# A minibinder against a DinB-like protein, side chain by side chain

The starting design is a 75-residue minibinder that lays its first two helices against a DinB-like domain-containing protein from Bacillota.

Target sequence: MSDDNSQNSIDSLHNAFNFQLDISWQMLQIHLKGLGDEECLWRPSSKGLHVVNELGIWKADWPDSEDYDIGPSSIAWITWHIIFWWSMVFDYSFGNGTLTREDIHWPGDMIVVREKIKQLYDDWKNRLAMVSDEEFLSCEKTKWPFEERPLYELAAWLNLELMKNASEIGYCRFLYASRKY

Starting binder: MTKEEIKEILKRIADFYLELIDKSKGPDAASLIIAAIITFGTLSEYLKENGYLDPDDGEEDLEKLVEKFFEYKRR

Binder helix 1 runs along the target's F146, R149, Y152, E153, A156 and W157. Helix 2 begins near the target's E66 and K164, crosses L160, and continues over Q20, F19 and A16. The loop after it reaches target S9 and S12.

All structures here are modeled, and every binding verdict is a prediction from scoring them, not a measurement. Each mutant is built on the best design so far, called the baseline, and compared with it.

## The ends of helix 2

Q: What does D28S/Y52M do?

A: It outperforms the starting design in silico and becomes the baseline. Binder D28 forms a salt bridge with target K164 but also sits near the acidic E66 and E168. Serine gives up the bridge, removes the like-charge pairing and hydrogen-bonds to E66. At binder position 52, methionine loses tyrosine's hydrogen bond to target S12 and rests against D11 and S12. Relief of repulsion is a plausible cause, though neither substitution is tested alone.

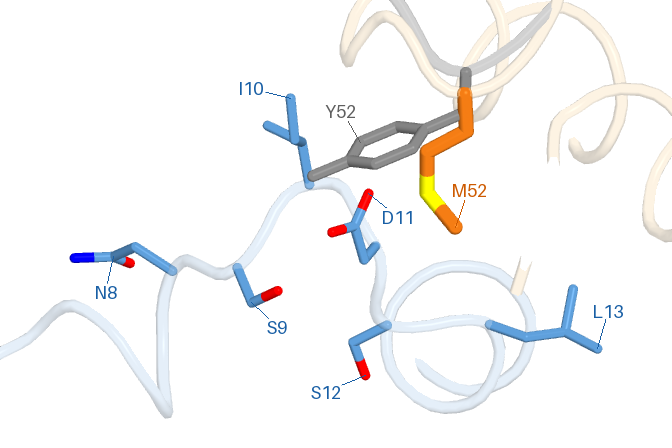
Y52M near target S9, D11 and S12, with the old side chain in gray, the new one in orange and target residues in blue. Each close-up shows one of several predicted models, with close polar atoms joined by dashes; some don't hold up in repeat predictions, and the text doesn't count them.

Q: How does M1V/Y46W fare?

A: This pair ranks worse and is dropped. Binder residue 1 moves from target L13 and L137 to S9 and I10. Tryptophan meets the same target residues as tyrosine (N15, A16 and F19), so its larger ring finds no new partner. Binder S28 also loses its hydrogen bond to target E66, although the backbone of binder K25 picks one up.

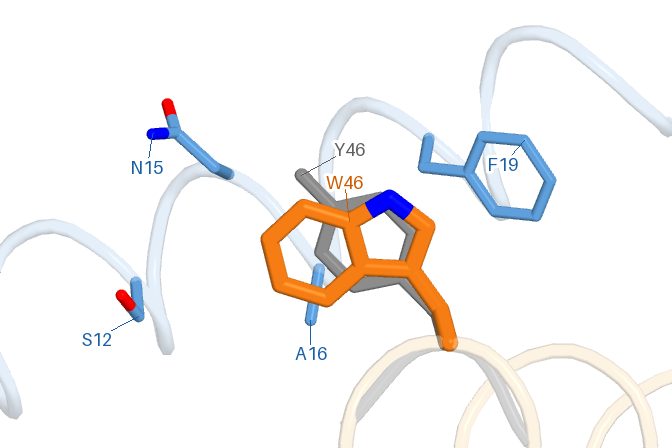
Y46W beside target N15, A16 and F19.

## The middle of the interface

Q: What happens with Y17I?

A: Predicted binding is far worse, so tyrosine stays. From helix 1, binder Y17 lies against target A156 and L160 and hydrogen-bonds to the A156 backbone. Isoleucine, shorter and without a hydroxyl, keeps only the L160 contact. The lost reach and hydrogen bond probably account for the drop.

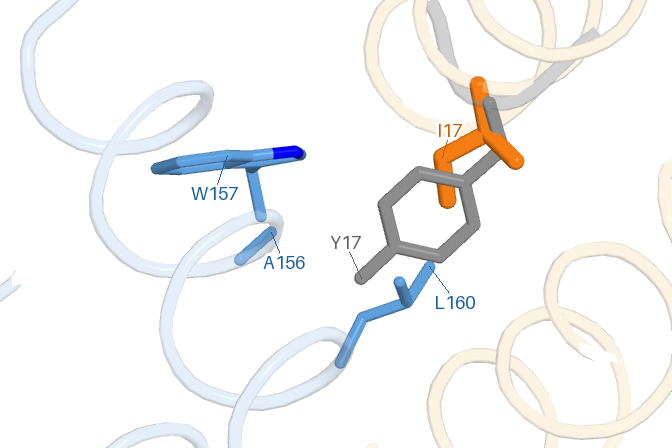
Y17I with target A156, W157 and L160.

Q: And T42A, on helix 2?

A: It is superior by the score and joins the baseline. Threonine hydrogen-bonds to target Q20 and touches I23, whereas alanine only grazes F19 and I23. Target Q20 now bonds to binder Y17 and the backbone of binder T39, suggesting that the smaller side chain frees it for more favorable partners.

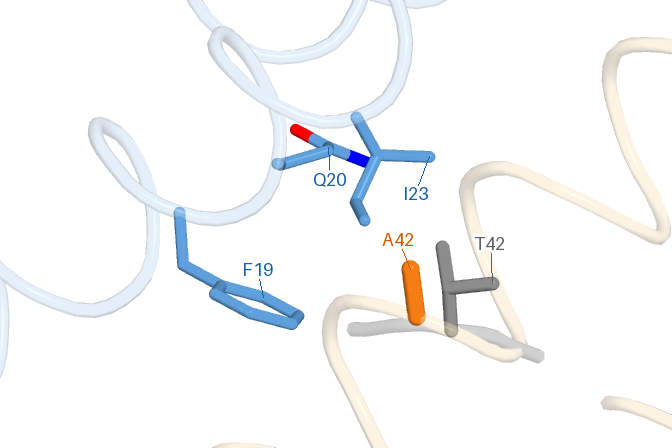
T42A with target F19, Q20 and I23.

Q: What comes of A30L?

A: The ranking is essentially unchanged, and the baseline stands. Neither side chain makes lasting contact with the target, which fits the flat result.

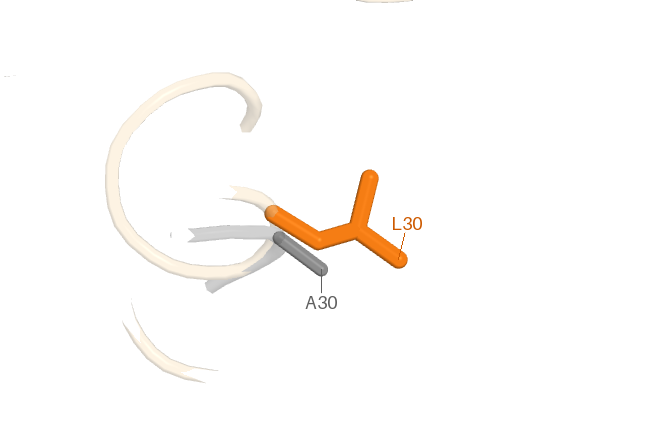
A30L, with no target residue near enough to draw.

## Helix 1 and the surrounding positions

Q: How does I9Q/F16H/M52I/L53Q compare?

A: It underperforms in silico and is set aside. Binder Q9 keeps target Y152 but loses L137. Binder H16 still meets target F146 and hydrogen-bonds to R149, but leaves E153. Binder I52 touches target S12 as methionine does, and position 53 stays off the interface. Making two hydrophobic contact residues polar may be the cost, but the four effects cannot be separated.

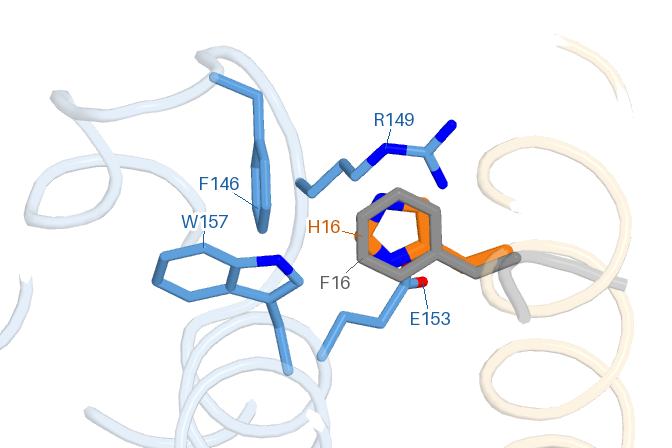
F16H among target F146, R149, E153 and W157.

Q: What does the charge reversal E5K do?

A: It scores about level and is not kept. The lysine reaches target L137, where glutamate has no regular partner, but this peripheral contact seems to add little.

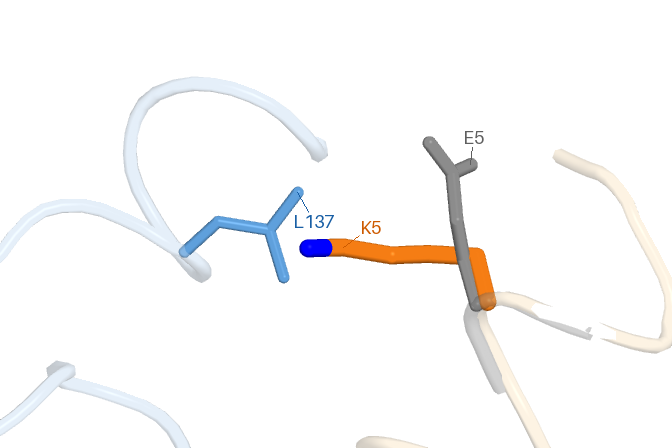
E5K next to target L137.

Q: What about K7R?

A: Predicted binding hardly moves, so lysine remains. The substitution preserves the positive charge, and neither residue engages the target consistently.

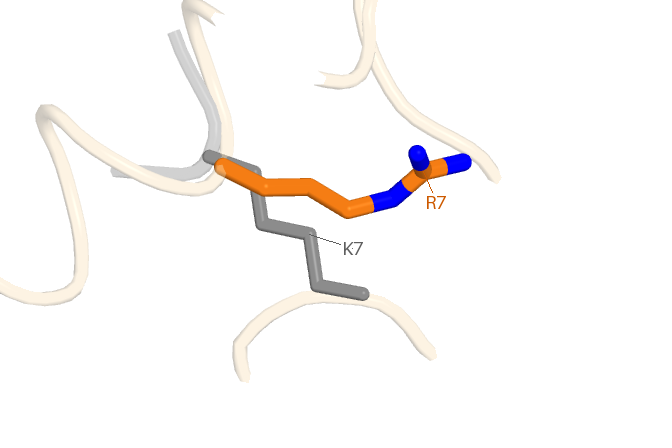
K7R, with no target residue within drawing range.

## Facing target residues 146 to 167

Q: Where does E19R/K25R/A35F/K48R land?

A: It ranks far worse and is discarded. Binder E19 forms a salt bridge with target R149, and arginine replaces that attraction with like charges. Binder A35 sits against target M163 and K164; phenylalanine extends to S167, while binder L32 loses its contact with K164. Binder R25 only brushes target E66, and binder R48 has no stable partner. Repulsion at 19 and crowding at 35 are both reasonable suspects.

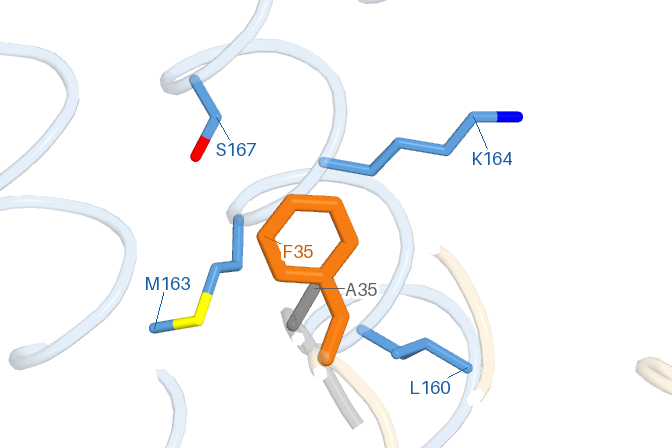
A35F with target L160, M163, K164 and S167.

Q: What is the effect of K3A/F16E/Y17I/K48N?

A: The mutant is far inferior by the score, leaving the baseline in place. Binder E16 keeps phenylalanine's neighbors but brings a negative charge close to target E153. Binder I17 loses tyrosine's hydrogen bonds to target Q20 and the A156 backbone. Binder positions 3 and 48 lie off the interface. Since Y17I alone already ranks far worse, the added cost of F16E is unknown.

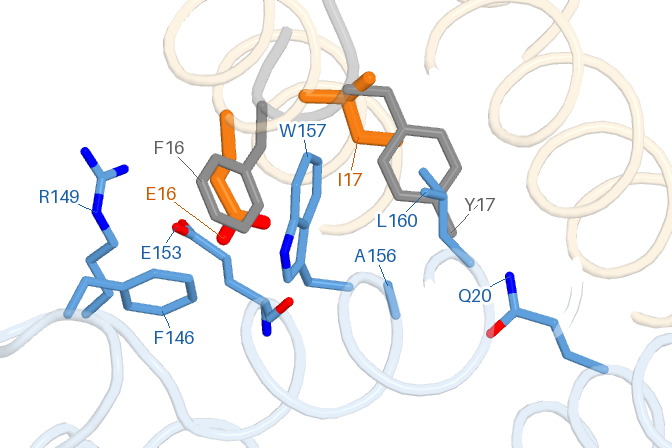
F16E/Y17I with target Q20, F146, E153, A156 and L160.

Q: How does F16L/L20Q/A30L/K73M do?

A: It is predicted to bind better, and all four substitutions enter the baseline. Binder L16 retains target F146, R149 and E153 and adds W157. At binder position 20, glutamine gives up target F146 but touches L160 and hydrogen-bonds to W157, whose ring NH is a natural partner for an amide oxygen. Binder L30 and M73 make no sustained contact, so positions 16 and 20 are the likelier contributors, though neither is isolated.

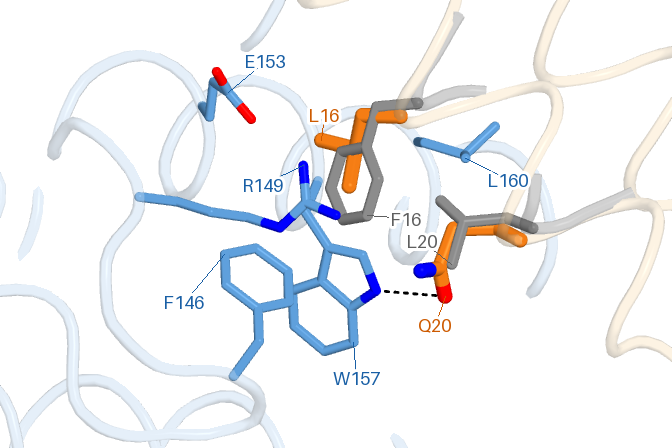
F16L/L20Q with target F146, R149, E153, W157 and L160.

Q: What follows from E19D?

A: The result is roughly a tie, and glutamate stays. The shorter aspartate loses the salt bridge to target R149, apparently at little cost. This suggests that losing the bridge does not by itself explain the earlier mutant containing E19R.

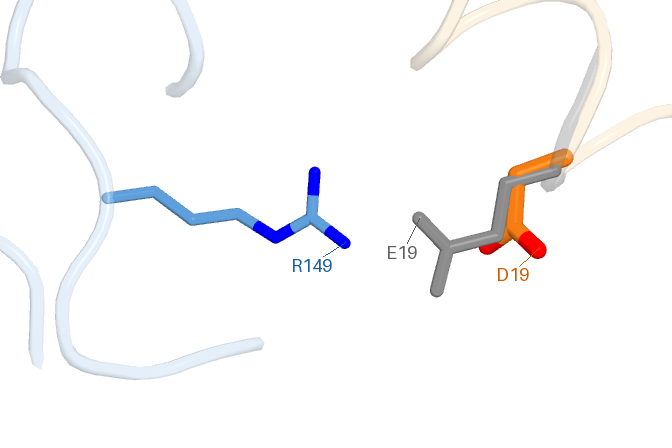
E19D and target R149.

Q: How does K25H/A35F/I38L/M52Q rank?

A: It underperforms by a wide margin in silico and is not adopted. Binder F35 again reaches target S167, and binder L32 again loses target K164. Binder H25 skims target D67 instead of E66, binder L38 loses a faint contact with target M163, and binder Q52 lets go of target L13. Two large drops now share A35F, which points to crowding there without proving it.

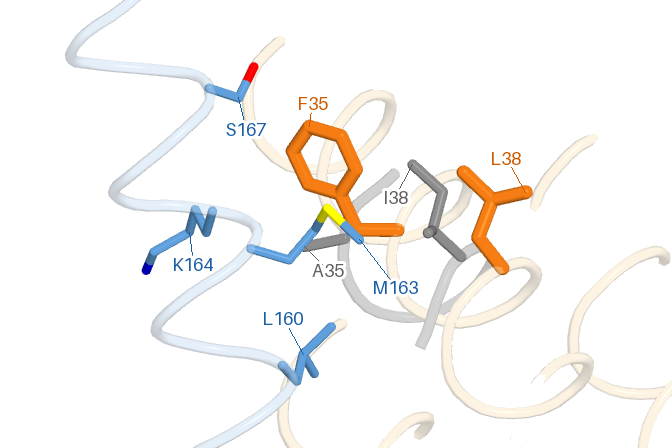
A35F/I38L near target L160, M163, K164 and S167.

## Around target A156 and the E66 loop

Q: What does Y17H do?

A: It is predicted to bind far worse and is rejected. Histidine lies against target A156, W157 and L160 but makes neither of tyrosine's hydrogen bonds, probably because its polar atoms cannot reach as far. Binder Q20 also loses its bond to target W157.

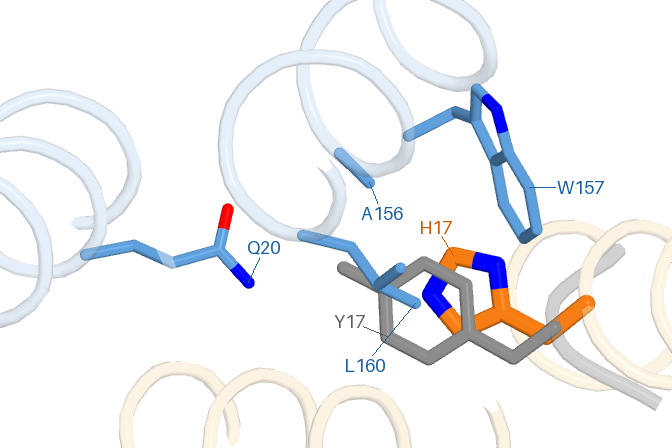
Y17H with target Q20, A156, W157 and L160.

Q: And P27A, at the start of helix 2?

A: The score is about the same, so proline is retained. Alanine keeps target Y68 and loses D67, a contact that appears dispensable.

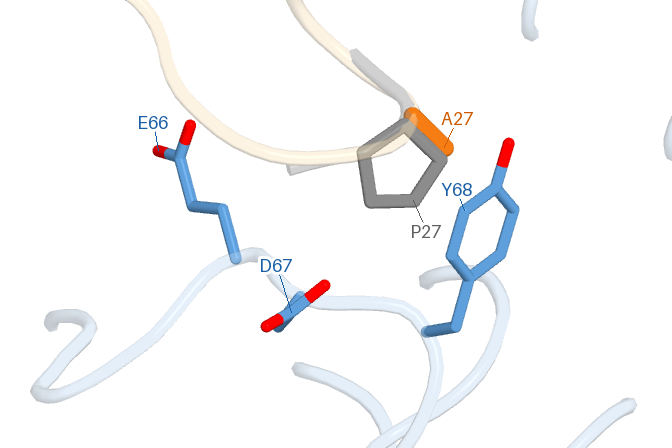
P27A beside target E66, D67 and Y68.

Q: How does Y17F fare?

A: It ranks far worse, and the baseline holds. Phenylalanine is tyrosine without the hydroxyl: the ring still meets target A156 and L160 and adds W157, yet the hydrogen bonds to target Q20 and A156 disappear. So does the bond between binder Q20 and target W157. Together with isoleucine and histidine, this implies that the site needs a hydroxyl held at tyrosine's length.

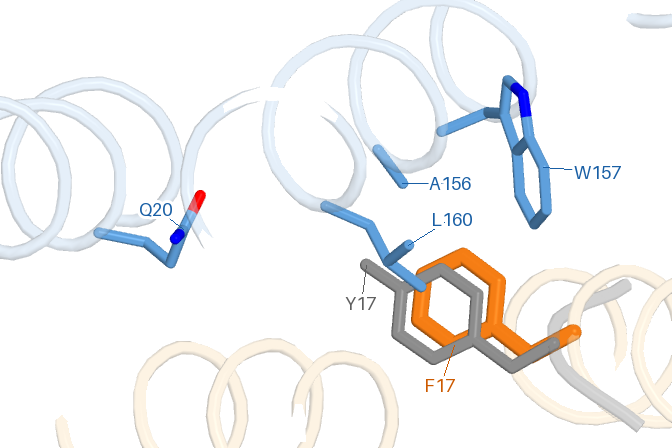
Y17F with target Q20, A156, W157 and L160.

## The whole interface

The best design carries F16L/L20Q/D28S/A30L/T42A/Y52M/K73M. It ranks far better than the start, and its interface is predicted with confidence.

Final binder: MTKEEIKEILKRIADLYLEQIDKSKGPSALSLIIAAIITFGALSEYLKENGMLDPDDGEEDLEKLVEKFFEYMRR

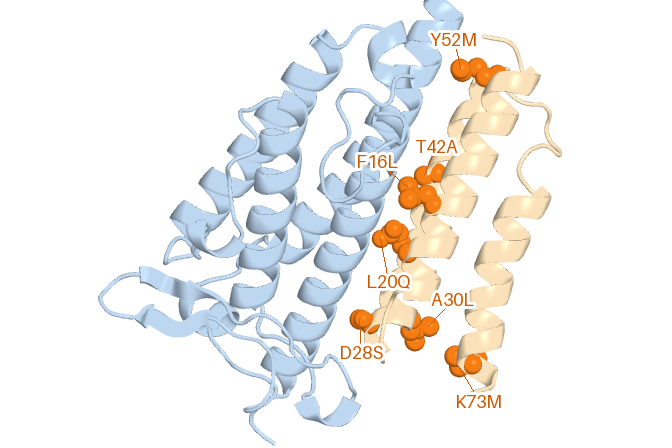
The final complex, with the target in pale blue, the binder in pale orange and side chains that differ from the start as orange spheres.

The predictions most clearly favor tyrosine at binder position 17, hydrogen-bonded to target Q20 and the A156 backbone. Binder I13, L32, L43 and Y46 supply hydrophobic packing, and binder R12 pairs with target E153, though none is tested singly. Alanine is preferred to threonine at binder position 42, seemingly leaving target Q20 free to bond elsewhere.

On the less direct evidence of combined substitutions, the models favor a binder with leucine at 16, glutamine at 20 facing target W157, neutral serine at 28 beside the target's glutamates, methionine at 52 and a small residue at 35. They argue against replacing binder Y17 and, more tentatively, against bulk at 35, polar residues at 9 and 16, and like charges beside target R149, E153 or E66.